# Substitutions in a minibinder against an SCP2 domain protein

The target is an SCP2 sterol-binding domain-containing protein from an Actinomycetota bacterium.

Target sequence: MPRFLSPQWIEEASAAAATSPELAEASAGVHLVVQQVVTGGPDADVRYVVSFSDGQARLRAGEAADADVTFTTDWESAVAVATGTASAQDAFTSGRLRVRGDVTALLRHARALDGLHAVFAGLRERTTY

Starting binder: SSAEAFGLVAALLAGWDRGVEPVRDPETGDPVILVRRKSDGTEYYLVTVAPDEPARARRLTAEEFREARRLAREDPEELFRRYVR

This is the structural model for those sequences.
């Protein structure tokens, strides 16, 4: 089972997103690039990009110069939200989850983001934290 | 997970009222977003967004939220003066 946010985990997450017909429908016409930054992990800080391009969602390691929105959080907070031991709302309002950029684009594309969340819910069972 | 890390945003958005509309500052063009927490239904926030800063959430009372929503429609300059600046 891949470790949370490892290169293998990112690759498997991207494959799951690419093969979901529900996500493809939910992301039709969506163009959005989201940079993720998770600091303080067991090996190193993790940077990866989630991109939507008209019905296709992908993840890749690295950075996007053209990111519409950037999320930054520490490892502990990322794991806590991922495992359900803390709420994303609390992390955001306490400043542990920081969001920069075109936040209104997230609201416009909430359906695609819900679709991605649903696709990745199954990965939880196959993830090592 | 990566999905759960990106899902932080989706989980955050799923917890808010879906009818949220952004309102732009007449002076700067920067948006604010009035949100209500969907689960258990009683938390209200004004989220400020600027190009060079992380988004910031200000907790509002129910009365402040109703007023802010009214001002967003009727007098955005007063909304920003009273709740943002």
């Amino acid at each position: 089972m891949p470790r949370f946010l490892s290169p293998q985990w990112i690759e498997e997450a991207s494959a799951a997103a690419a093969t979901s017909p529900e996500l493809a429908e939910a992301s039709a016409g969506v163009h959005l690039v989201v940079q993720q930054v998770v600091t303080g992990g067991p090996d190193a800080d993790v940077r990866y990009v989630v991109s939507f391009s008209d019905g296709q969602a992908r993840l890749r390691a690295g950075e996007a110069a053209d990111a519409d929105v950037t999320f930054t959080t520490d490892w502990e907070s990322a794991v806590a939200v991922a495992t359900g031991t803390a709420s994303a709302q609390d992390a955001f309002t306490s400043g542990r989850l920081r969001v920069r950029g075109d936040v209104t684009a997230l609201l416009r594309h909430a359906r695609a983001l819900d679709g991605l969340h649903a696709v990745f819910a199954g990965l939880r069972e196959r993830t090592t934290y | 997970s990566s999905a759960e890390a990106f899902g932080l945003v989706a989980a955050l958005l799923a917890g808010w009222d879906r009818g949220v509309e952004p309102v732009r500052d007449p002076e700067t063009g920067d948006p604010v977003i009035l949100v209500r927490r969907k689960s258990d239904g009683t938390e209200y926030y004004l989220v400020t967004v600027a190009p060079d800063e992380p988004a910031r959430a200000r907790r509002l009372t129910a009365e402040e939220f109703r007023e802010a929503r009214r001002l967003a429609r009727e007098d955005p300059e007063e909304l920003f003066r009273r709740y943002v600046r």

Binding has not been measured; all structures and outcomes described here are computed predictions.

## 1. S1W

The binder's N-terminal S1 makes no consistent contact with the target. The mutant bearing S1W is predicted to bind less well than the reference, here the starting design. The tryptophan only grazes target R124, so its large ring probably stays exposed.

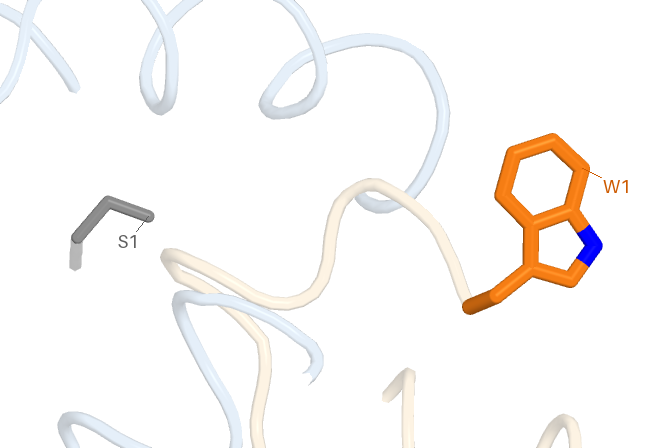
S1W with the old binder overlaid on the new pose, the old side chain gray, the new orange, and no target residue (blue in other close-ups) near enough to draw. Throughout, dashed lines are the polar contacts of just the one model drawn; some don't hold up in repeat predictions, and the text doesn't count them.

## 2. L12Q + P31R

Binder L12, in helix 1, rests against target A88, Q89 and F92, and its backbone hydrogen-bonds to Q89; binder P31 has no stable partner. If both substitutions are made, predicted binding is poorer. The pose shifts, Q12 loses F92 and the hydrogen bond, and R31 finds no partner. A polar amide may suit this hydrophobic site badly, though neither substitution is isolated.

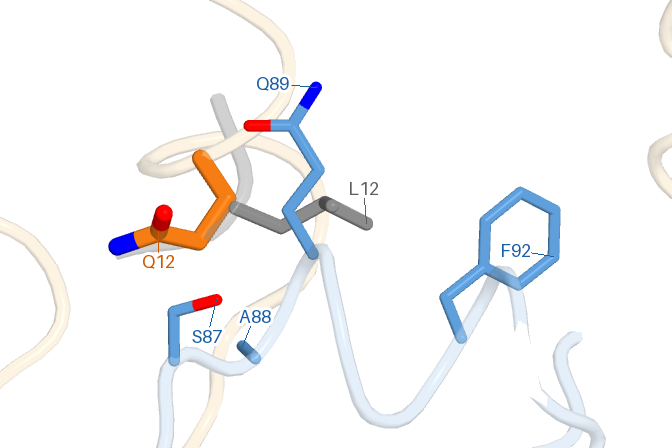
L12Q beside target S87, A88, Q89 and F92.

## 3. V49Y

Binder V49, in strand 3, lies against target V103. V49Y disfavors binding in the model. Tyrosine keeps that contact, while binder F6 moves from target Q36 to L123, R124 and T127. The larger ring may fit less comfortably, but the contacts do not establish why.

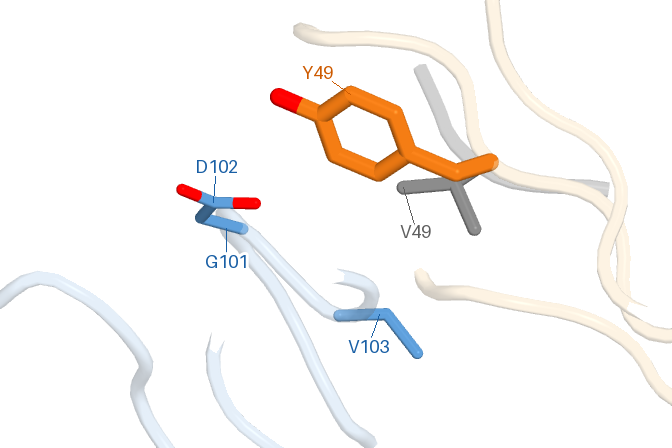
V49Y near target G101, D102 and V103.

## 4. E4P

Binder E4, in the N-terminal loop, forms a salt bridge with target R124. There is reason to expect that E4P strengthens binding, and it enters the reference. Proline gives up the charge pair and nestles against target G84 and R124. Its ring may hold the loop in a favorable shape.

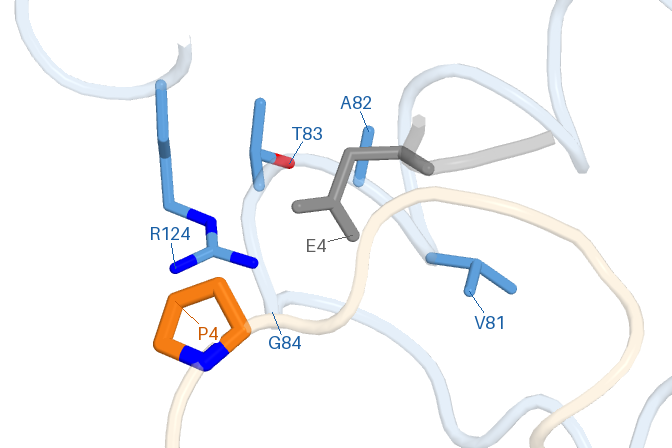
E4P near target T83, G84 and R124, with the old binder overlaid on the new pose.

## 5. A5S

Binder A5, the next loop residue, only brushes target V81, A82 and H117. The mutant bearing A5S is predicted to bind better than the reference and replaces it. Serine hydrogen-bonds to target H117, plausibly securing the loop with little added bulk.

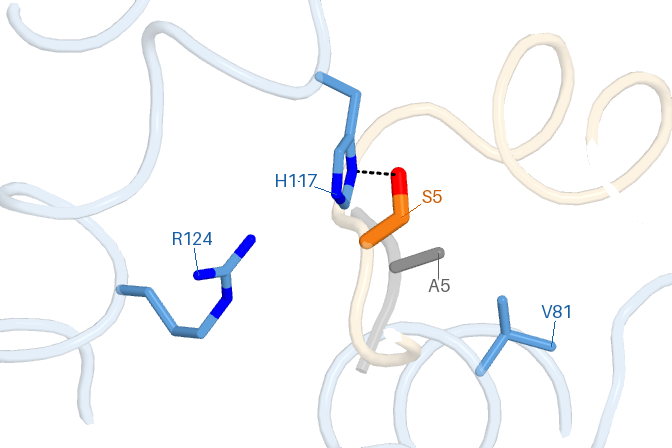
A5S among target V81, H117 and R124.

## 6. G7N + W16F

Binder G7, just before helix 1, has no lasting contact; binder W16, just after it, touches target Q89 and T93. With both substitutions, modelled binding improves, and both are carried forward. N7 hydrogen-bonds to the backbone of target L113 and contacts L116, while F16 retains Q89. The new loop contacts may help, but the two effects cannot be separated.

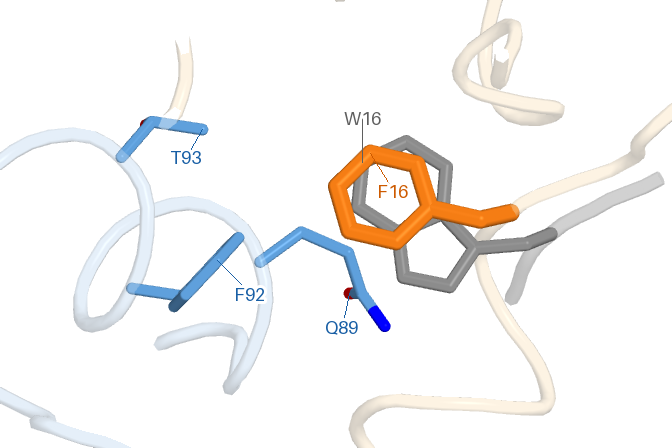
W16F beside target Q89, F92 and T93.

## 7. A57P

Binder A57, in strand 4, sits against target F92. A57P has an essentially neutral influence on predicted binding, and the reference is unchanged. Proline preserves the contact, suggesting that either small nonpolar residue serves.

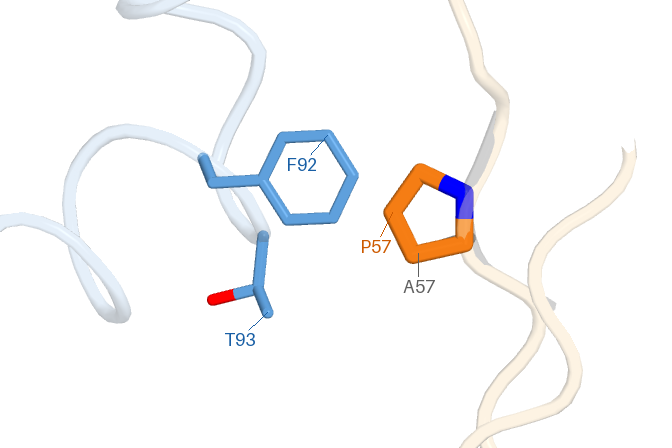
A57P beside target F92 and T93.

## 8. G15S + F16L

Binder G15, at the end of helix 1, skims target Q89, and binder F16 leans on the same residue. G15S + F16L is expected to make binding much weaker. The model cannot place this binder reliably, so no new contacts can be read. Losing the aromatic ring or crowding the glycine site could each be responsible.

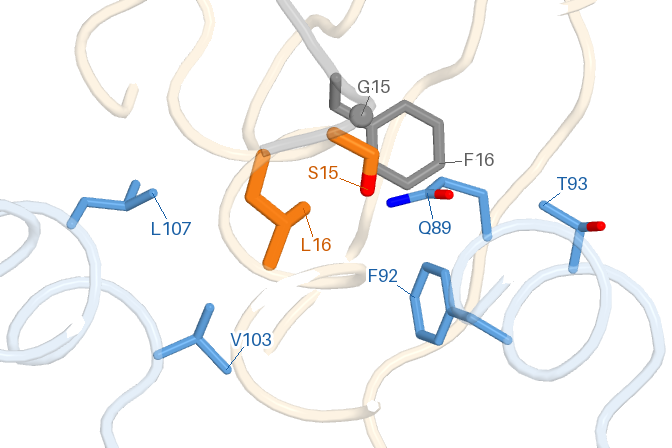
G15S + F16L overlaid on the earlier design's pose, near target Q89, F92 and T93.

## 9. F16G

Binder F16, the neighbor of target Q89, now changes alone. The mutant bearing F16G is predicted to bind far worse than the reference. Its placement is again uncertain. Glycine removes the ring and loosens the backbone, suggesting that a bulky residue supports this loop.

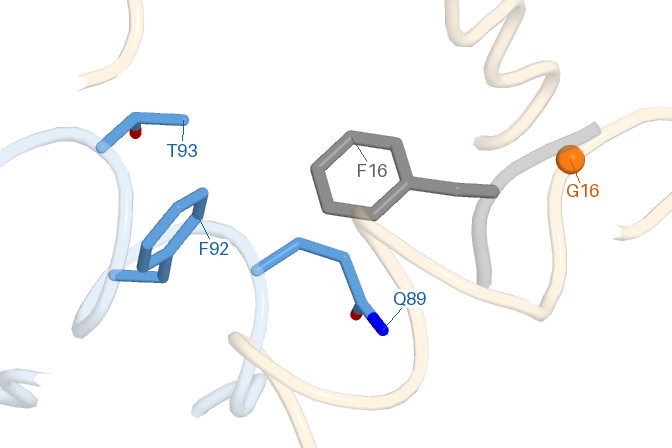
F16G overlaid on the earlier design's pose, near target Q89, F92 and T93.

## 10. E53L

Binder E53, in a loop, makes glancing contact with target V99 and R100. If E53L is made, predicted binding is poorer. Leucine merely brushes R100. It probably forfeits a loose attraction to the arginine without burying its own hydrophobic surface.

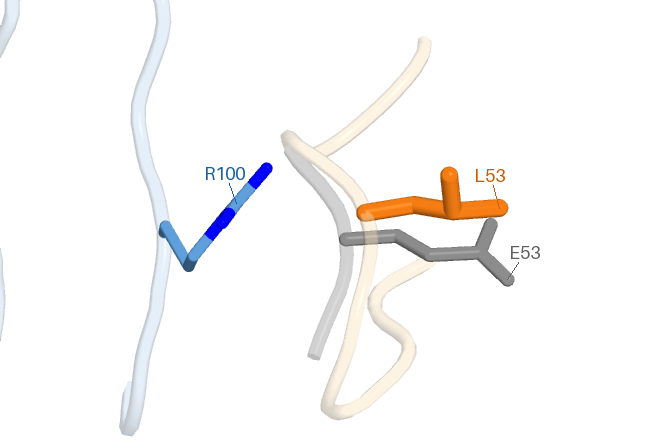
E53L near target R100.

## 11. T42P + P54D

Binder loop residue T42 has no regular partner, whereas binder P54 lies against target R98 and R100. T42P + P54D leaves modelled binding about the same and is not retained. P42 remains unengaged, and D54 forms salt bridges with both arginines. Such surface ion pairs may barely repay the cost of displacing water, although T42P could mask a gain.

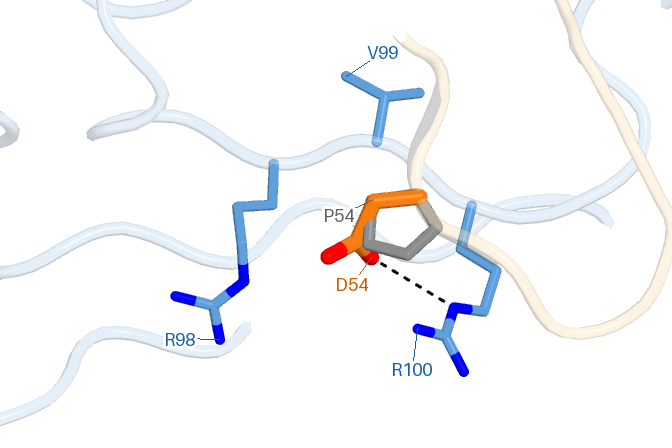
P54D beside target R98, V99 and R100.

## 12. Y45S

Binder Y45, in strand 3, covers target T93. There is reason to expect that Y45S weakens binding greatly. Serine scarcely reaches T93, and binder E43 now lies near the like-charged target D90. Lost aromatic packing and added repulsion are plausible causes.

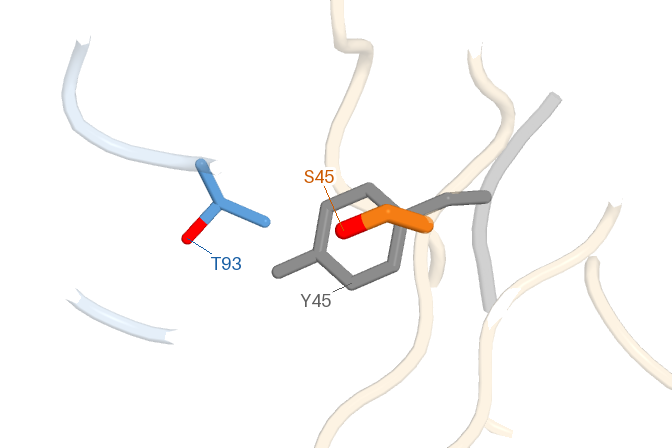
Y45S beside target T93.

## 13. F6M

Binder loop residue F6 fills a pocket lined by target F4, W9, A82, F120, L123, R124 and T127. The mutant bearing F6M is predicted to bind about as well as the reference, which stays in place. Methionine loses target A82 and L123 but keeps the rest, while binder N7 switches its hydrogen bond to target Q36. The pocket seems to accept a flexible hydrophobic chain as well as a ring.

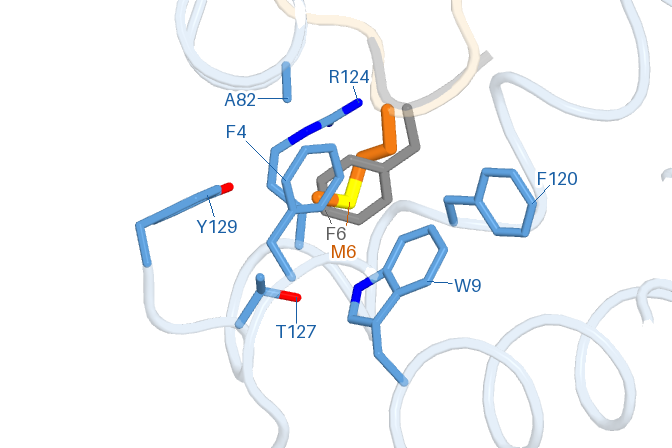
F6M among target F4, W9, F120, R124 and T127.

## 14. L12Y

In the current reference, binder L12 contacts target F71, A88, Q89 and F92. If L12Y is made, predicted binding is much poorer. Tyrosine keeps the backbone hydrogen bond to Q89 but loses the packing. Its rigid, hydroxyl-tipped ring probably cannot settle where leucine does.

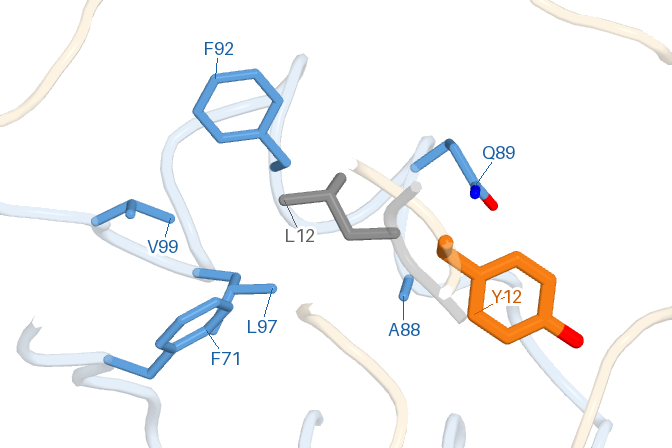
L12Y among target F71, A88, Q89 and F92.

## 15. S2R + L12P + P54V

Binder S2 shares a backbone hydrogen bond with target G84 and touches S87; binder L12 occupies the site by target F92, and binder P54 meets target R98 and R100. Together these substitutions strongly disfavor binding in the model. R2 pairs with target D114, V54 keeps only R98, and binder S5 loses backbone bonds to target V81 and A82. P12 contacts target F71, F92, L97 and V99 but loses the Q89 hydrogen bond. Proline may distort helix 1, though the rearranged N-terminus could matter too.

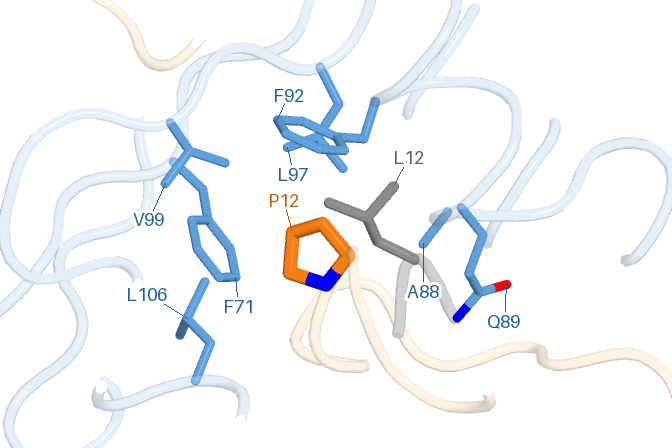
L12P among target F71, F92, L97 and V99.

## 16. V9A + D52G + A57P

Binder V9, in helix 1, touches target F71, L106 and L113; binder D52 grazes target R100, and binder A57 meets target F92. The combination is expected to strengthen binding and becomes the reference. A9 keeps F71 and L113, G52 and P57 retain their predecessors' partners, and binder I33 gains target V103. Since A57P was neutral alone, alanine's helix preference or glycine's loop flexibility may contribute, but neither is isolated.

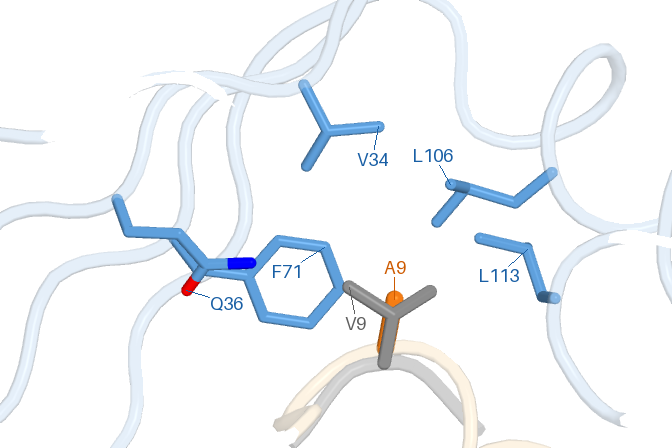
V9A beside target F71, L106 and L113.

## 17. L12W + G15T

Binder L12 contacts target A88, Q89 and F92, while binder G15 just reaches Q89. The mutant bearing L12W + G15T is predicted to bind far worse than the reference. W12 extends toward target F71, V99, V103 and L106, and T15 presses against Q89, which loses its contacts with binder A11 and F16. Added bulk at either position may push the helix out of place.

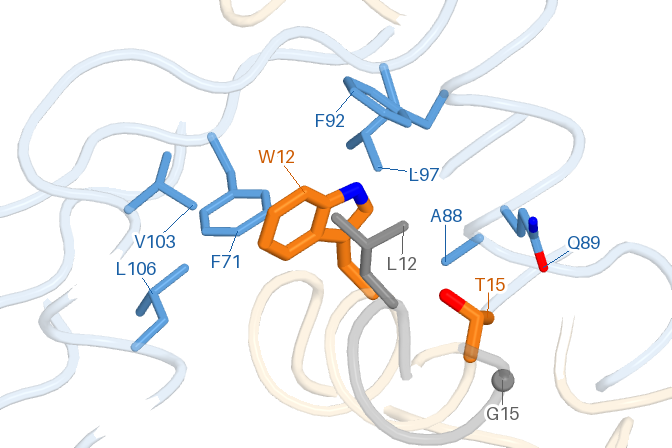
L12W + G15T among target F71, Q89, F92, V103 and L106.

## The final design and the target's preferences

The best design is mutant 16, which carries E4P + A5S + G7N + V9A + W16F + D52G + A57P. Its interface is modelled with confidence, and it is predicted to bind far better than the starting design.

Final binder: SSAPSFNLAAALLAGFDRGVEPVRDPETGDPVILVRRKSDGTEYYLVTVAPGEPARPRRLTAEEFREARRLAREDPEELFRRYVR

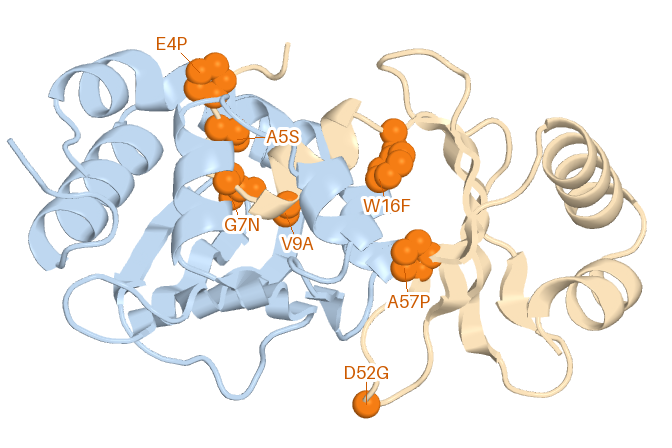
The final complex, with the target pale blue, the binder pale orange, and side chains that differ from the start as orange spheres.

The predictions favor a binder that seats helix 1 against target F71, F92, L106 and L113, with backbone hydrogen bonds to target Q89. Leucine is preferred at binder position 12, where every mutant with a polar, aromatic or proline replacement fares worse. Alanine suffices at binder position 9, and glycine is the safer choice at 15, although it is never varied alone. In the binder's N-terminal loop, the model favors proline at 4, serine at 5, and phenylalanine or methionine at 6 for the pocket by target F120. Asparagine at 7 is supported only together with W16F.

Around this core, the predictions favor aromatic residues at binder positions 16 and 45, facing target Q89 and T93, valine at 49 against target V103, and alanine or proline at 57 against target F92. They discourage stripping those aromatic side chains, crowding the helix, and placing hydrophobic residues at the peripheral binder positions 1 and 53. No mutant that adds salt bridges improves predicted binding, so close fit appears to matter more to this target than extra charge.